How does a small helical protein hold on to a surface made largely of β-strands and greasy side chains? Burying oily surface is favorable, but offers little guidance about orientation, so a binder has to match shape as well as chemistry. Our target is an outer membrane protein beta-barrel domain-containing protein from Flavobacteriales.

The target sequence: MKTKYIFALIMMTFLSGISQAQLTVHKMVHVGYVYQNQSFAELGGRLLFLNNDDVIYRLGVAGMMGNANGKFAVMPKVQGDILLNFQRNVDLYHSFYFLAGAEATTKYIAPKAGVTLFGLLDLTGGYAFPIDNEGINGKKLKGLNINFTLNLPIVLIHDLLN

The starting design, a 64-residue minibinder with two helices: PPPPHIEEMYKIVLAIGLAFLIKPFEPIAKAADDDDDDDEEDKEAKKIIKKVIKFLEKLLKKLL

Computed backbone of the complex, before any changes:
Amino acid sequence: MKTKYIFALIMMTFLSGISQAQLTVHKMVHVGYVYQNQSFAELGGRLLFLNNDDVIYRLGVAGMMGNANGKFAVMPKVQGDILLNFQRNVDLYHSFYFLAGAEATTKYIAPKAGVTLFGLLDLTGGYAFPIDNEGINGKKLKGLNINFTLNLPIVLIHDLLN
Amino acid sequence: PPPPHIEEMYKIVLAIGLAFLIKPFEPIAKAADDDDDDDEEDKEAKKIIKKVIKFLEKLLKKLL
Repeated sequence: MKTKYIFALIMMTFLSGISQAQLTVHKMVHVGYVYQNQSFAELGGRLLFLNNDDVIYRLGVAGMMGNANGKFAVMPKVQGDILLNFQRNVDLYHSFYFLAGAEATTKYIAPKAGVTLFGLLDLTGGYAFPIDNEGINGKKLKGLNINFTLNLPIVLIHDLLN
Repeated sequence: PPPPHIEEMYKIVLAIGLAFLIKPFEPIAKAADDDDDDDEEDKEAKKIIKKVIKFLEKLLKKLL
């Protein structure tokens, strides 16, 4: 069974469920740097769901790209997380959220936690558990997972380029 | 919409994020260029990362 078709099916199912929800939805693209035994670049999109004042849910899909064992490689990623706001109401906007979630690729599953600045810059750490013994280009992906991600609201991109 | 001083802080945070991401993306793009005769999937990914770098640089210039 081809991983690409399974990934596409999962994406279509999530999109169908989201379109039926009565939630406020924000759309973002993201670019990121992922350290997982080596350096990867990440590009994707996220949907943010506001269910109440203190918790924001995020779902995302991305591609991870990097050079493993001297060969360029690509793998798909799905991720889900929760942004937690414990800041009490003062005149200051929420500049800091706690982040908890997980990411999964065809090669590993990694729970992760971290922080985000304004919901724009994420810094997360986690631990990857391999689900594929082959790894990527013969390199097993396990252990420390670090993400540094820039989230770009689509509305902001439109305003900046026009 | 946030107040004007918060909007300026958002722009600064975006500029910092863009600048920090461009640096590690460049070696990955160079490694992609150094590979010979890759699969069709890898060729598409190499084109995308180069376009992403140009896009990030364009956004950074708009913020400055």

Every structure here is computed, and every effect on binding is a judgment drawn from a predicted interface, with nothing measured. Each candidate mutates the best design so far and is compared with it.

## Candidate 1: Along helix 2

E41I, D42L, A45G and V52T together are predicted to boost binding, and we keep them. Binder D42 lay against target F72; leucine reaches A73 and V74 as well, plausibly a better match for this nonpolar patch than a carboxylate. G45 only grazes target M65 and F72, where alanine rested. Position 52 trades target L43 for V31, and position 41 still has no lasting contact. We cannot credit any single mutation.

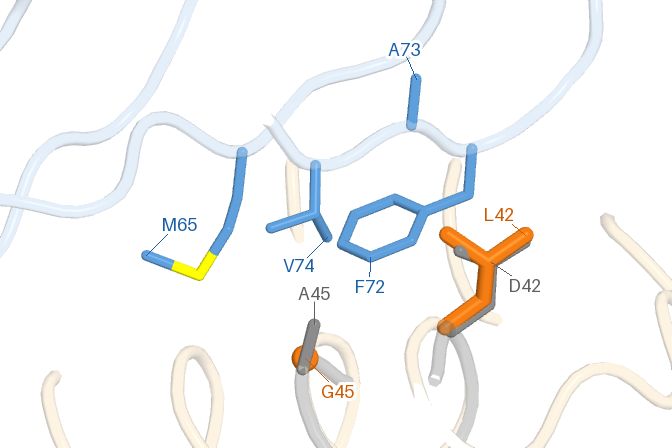
D42L and A45G beside target M65, F72, A73 and V74, with old side chains gray, new ones orange and target residues blue. The close-ups each come from a single predicted structure, whose polar contacts are dashed; the text follows the consensus of the predictions, so the two can differ.

## Candidate 2: Position 19

With A19K, the design is predicted to bind better, so the lysine stays. Neither residue makes steady contact with the target. Elsewhere, binder I48 and I49 settle against target M65, and I49 also meets F72, suggesting an indirect effect.

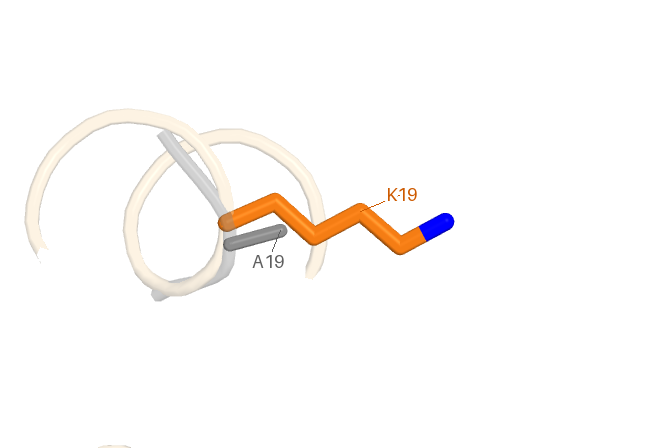
A19K, with no target residue close enough to draw.

## Candidate 3: Both helices and their linker

Combining F25T, D35E, I48F and F55I is predicted to diminish binding greatly. Binder F25 covered target V31, G32 and A41, while D35 hydrogen-bonded to the backbone of target F72. Binder I48 and F55 met target M65 and I157, respectively. Removing aromatic rings could cost buried surface, but the complex is too uncertain to reveal a culprit.

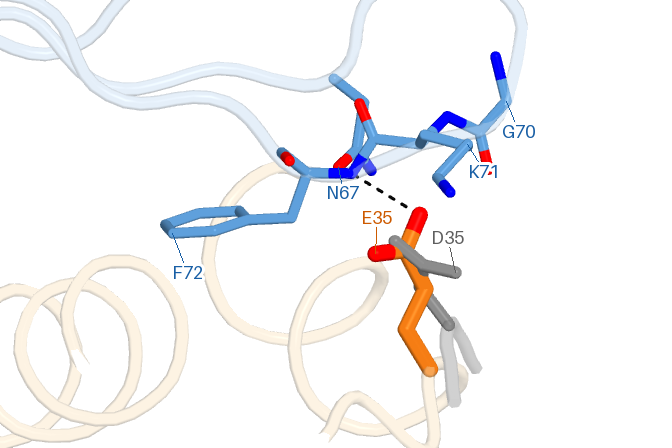
D35E near target N67, G70, K71 and F72.

## Candidate 4: Four hydrophobic positions

The set L18F, F55E, L56Y and L63I is predicted to bind far worse, with no reliable placement of the binder. The original residues touched target L150, I157, V31 and, faintly, L160, in that order. Putting glutamate beside target I157 looks costly, although the other mutations could matter as much.

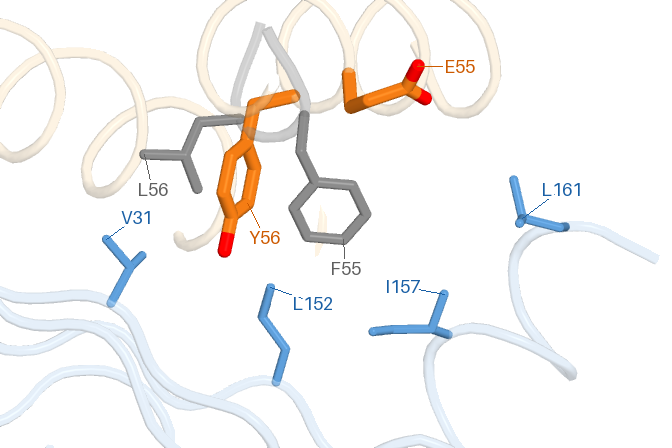
L56Y and F55E near target V31, L152, I157 and L161.

## Candidate 5: Position 28

I28L is predicted to diminish binding. The binder's isoleucine lies across target S39, F40 and A41, and its backbone hydrogen-bonds to N67. Leucine retains F40 and A41 but loses S39 and the bond. These side chains are isomers, so the position of the branch probably matters.

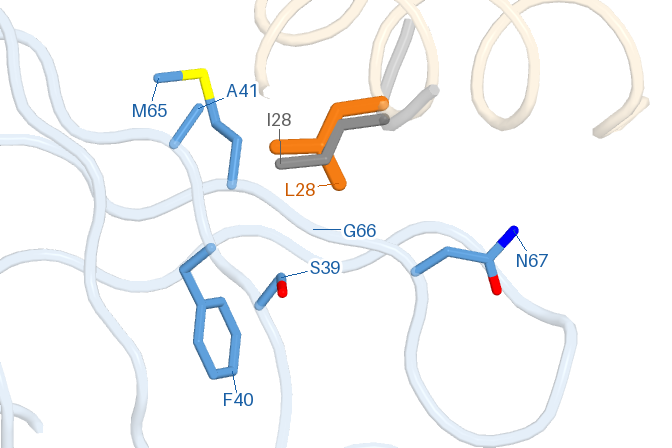
I28L among target S39, F40, A41, M65, G66 and N67.

## Candidate 6: Position 25

F25Y leaves predicted binding about the same, and we retain phenylalanine. Tyrosine preserves the contacts with target V31, G32 and A41 and adds hydrogen bonds to the backbone of G32 and E42. Those bonds may merely repay the cost of taking a hydroxyl out of water.

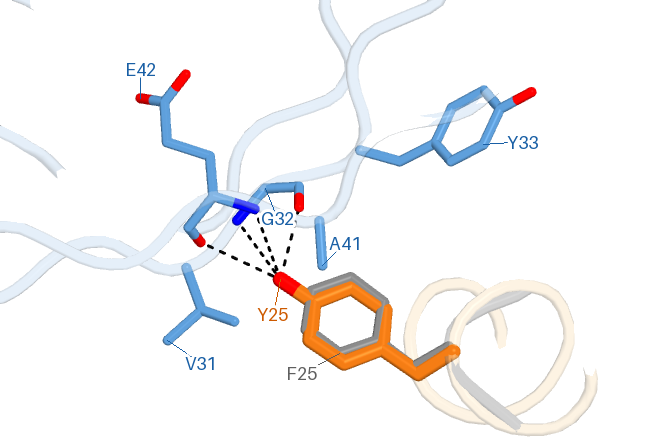
F25Y beside target V31, G32, Y33, A41 and E42.

## Candidate 7: Position 42

Predicted binding is essentially unchanged by L42I, so leucine remains. Both isomers cover target F72, A73 and V74. This patch seems less particular about branching than the one around binder position 28.

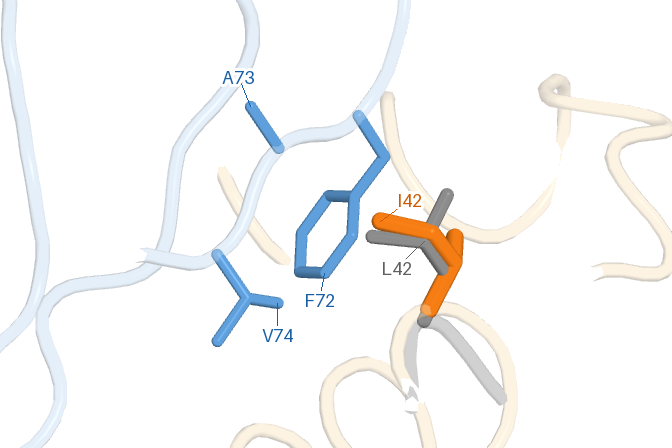
L42I against target F72, A73 and V74.

## Candidate 8: Position 3

P3I makes no appreciable difference to predicted binding and is set aside. The binder's proline rests on target Y93, whereas isoleucine only brushes it, suggesting that this contact contributes little.

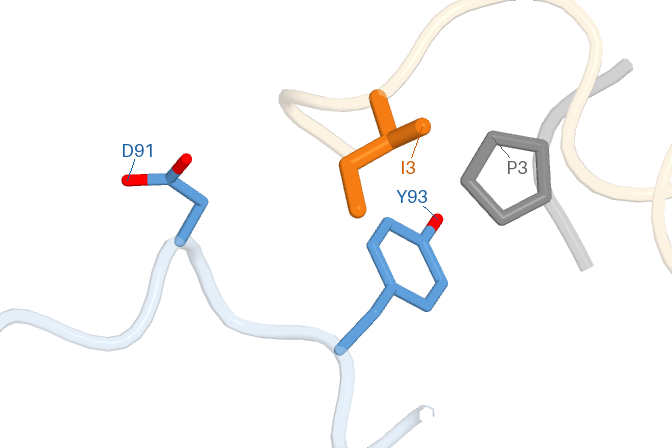
P3I near target D91 and Y93, with the old binder laid onto the new pose.

## Candidate 9: Position 49

After I49N, the design is predicted to bind much worse. Isoleucine bridges target M65 and F72; asparagine keeps only M65. Binder V13, F25 and I28 also lose contacts, though others form. A polar amide is probably a poor partner for methionine and an aromatic ring.

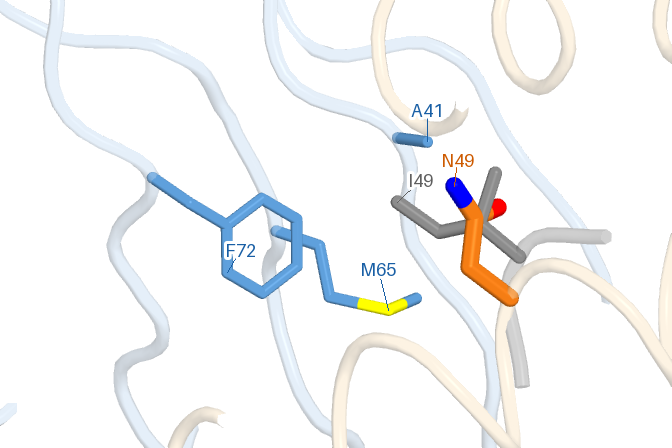
I49N near target A41, M65 and F72.

## Candidate 10: Amino terminus, linker and helix 2

P1I, P2V, D35W and L59V are jointly predicted to diminish binding sharply. The binder's prolines sat by target Y93, D35 bonded to the target backbone at F72, and L59 met target L160 and L161. Tryptophan cannot reproduce aspartate's hydrogen-bond acceptors, and valine has less reach than leucine. Without a trustworthy model of this complex, both explanations remain guesses.

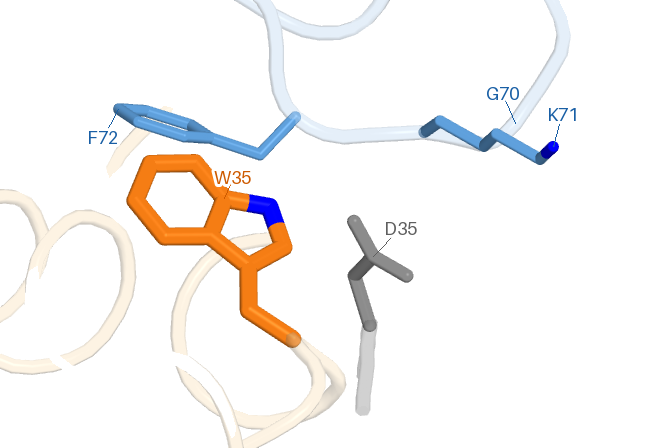
D35W near target G70, K71 and F72.

## Candidate 11: Position 17

The G17W design is predicted to bind far worse, and its placement becomes uncertain. The binder's glycine only skims target L121, F148 and L150. That can look like a cavity to fill, but more likely the helix runs too close to these strands to admit an indole ring.

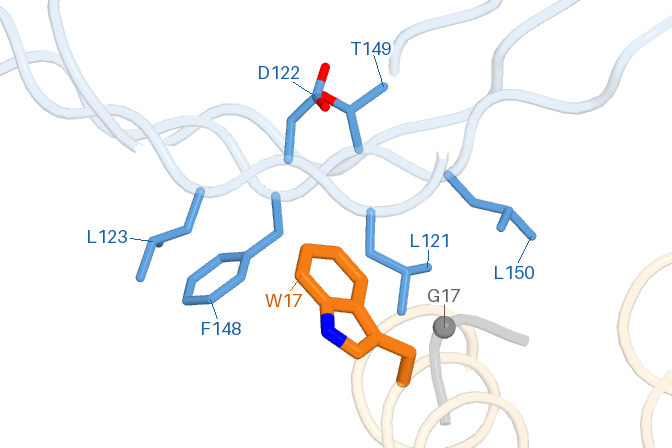
G17W near target L121, D122, L123, F148, T149 and L150.

## Candidate 12: Position 31

With A31L, predicted binding holds level, and alanine stays. Leucine extends the contact from target N67 to K71 and F72. Meanwhile, binder I28 loses target S39 and its backbone bond to N67, so gains and losses may cancel.

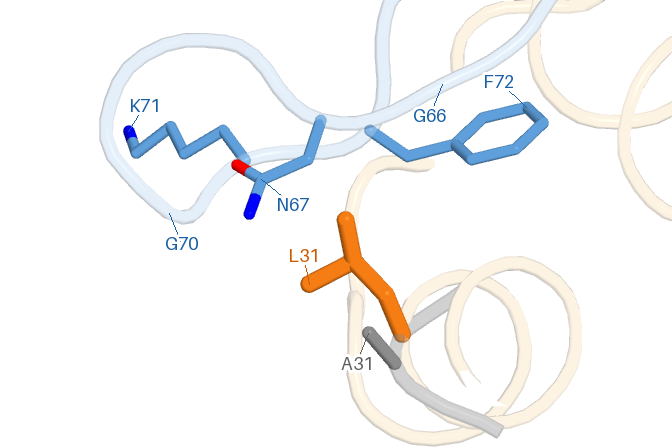
A31L beside target G66, N67, G70, K71 and F72.

## Candidate 13: Position 14

L14F is predicted to diminish binding. Leucine touches target L150, and phenylalanine adds L152, L156 and L160. Yet binder V13 loses target L117, and binder I48 and I49 lose target M65. The ring may gain its local contacts by shifting the rest of the binder.

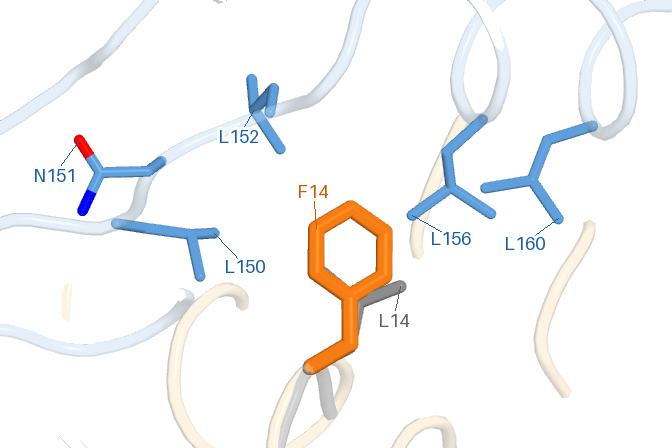
L14F among target L150, N151, L152, L156 and L160.

## Candidate 14: Positions 3 and 14

Paired, P3W and L14I are predicted to boost binding, and both carry forward. Binder I14 keeps target L150 and adds L152, with less bulk than phenylalanine. W3 gives up proline's contact with target Y93 and finds no consistent partner here, while binder I49 and T52 lose contacts. The contacts do not clearly explain the gain, and neither mutation is tested alone.

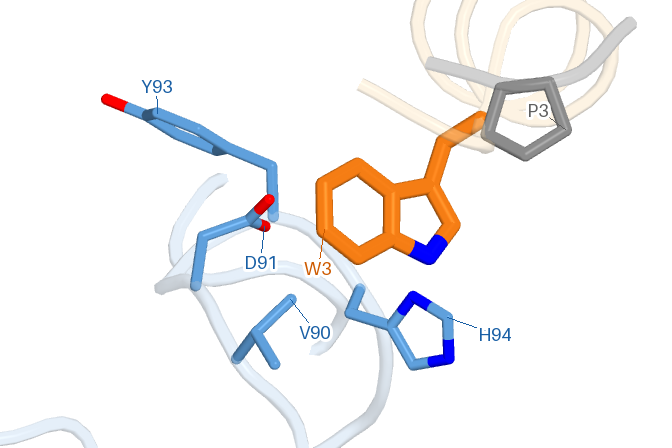
P3W near target V90, D91, Y93 and H94.

## Candidate 15: Position 6

I6M has little effect on predicted binding and is not retained. Methionine reaches target F118, where isoleucine had no stable contact. Ordering a flexible side chain may offset the benefit of touching that ring.

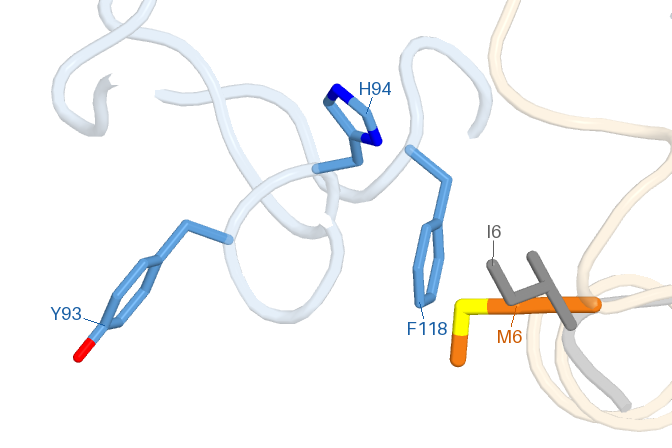
I6M near target Y93, H94 and F118.

## Candidate 16: Position 27

The design carrying P27K is predicted to bind better, and we keep it. Neither residue engages the target steadily. Binder I49 regains target M65 and F72, while binder F25 and D35 shed some contacts. Proline lacks the backbone NH that helices use for hydrogen bonding, so replacing it may let helix 1 sit more comfortably.

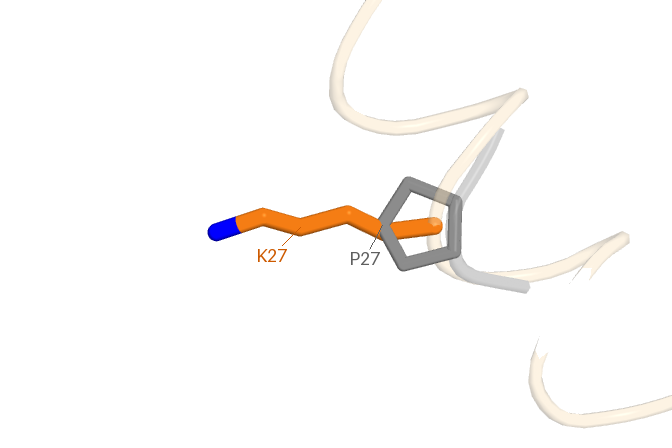
P27K, with no target residue near enough to draw.

## What this target wants

The best design overall is candidate 16: PPWPHIEEMYKIVIAIGLKFLIKPFEKIAKAADDDDDDDEILKEGKKIIKKTIKFLEKLLKKLL

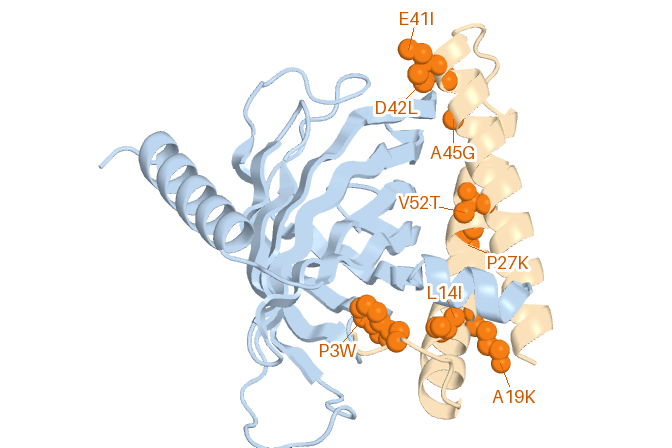
The whole final complex, with the target pale blue, the binder pale orange and side chains that differ from the start as orange spheres.

It carries P3W, L14I, A19K, P27K, E41I, D42L, A45G and V52T, and is predicted to bind far better than the start, with a confidently modelled interface. In this model, binder W3 nestles among target H26, M28, L48, G119, L120 and P153 and hydrogen-bonds to the backbone of F118. Those contacts are absent when W3 first appears, so their contribution is uncertain.

The predictions favor a long, closely fitted hydrophobic face. On helix 1, binder Y10, V13, I14, L18, F20 and L21 cover target F118, L120, L121, F148, L150 and the V31 to Y33 strand. They favor keeping glycine at binder position 17, an aromatic ring at 25 and isoleucine at 28. In the linker, binder D35 supplies a hydrogen bond to the target backbone at F72.

On helix 2, they favor aliphatic side chains at 42 and 49 around target F72. Binder F55, L59 and L63 meet target I157, L160 and L161, though their individual importance is untested. Lysine is favored at binder positions 19 and 27, away from direct contact.

The predictions argue against tryptophan at binder position 17, phenylalanine at 14, leucine at 28 and a polar amide at 49. Above all, they favor side chains that suit their own patch while leaving both helices well seated.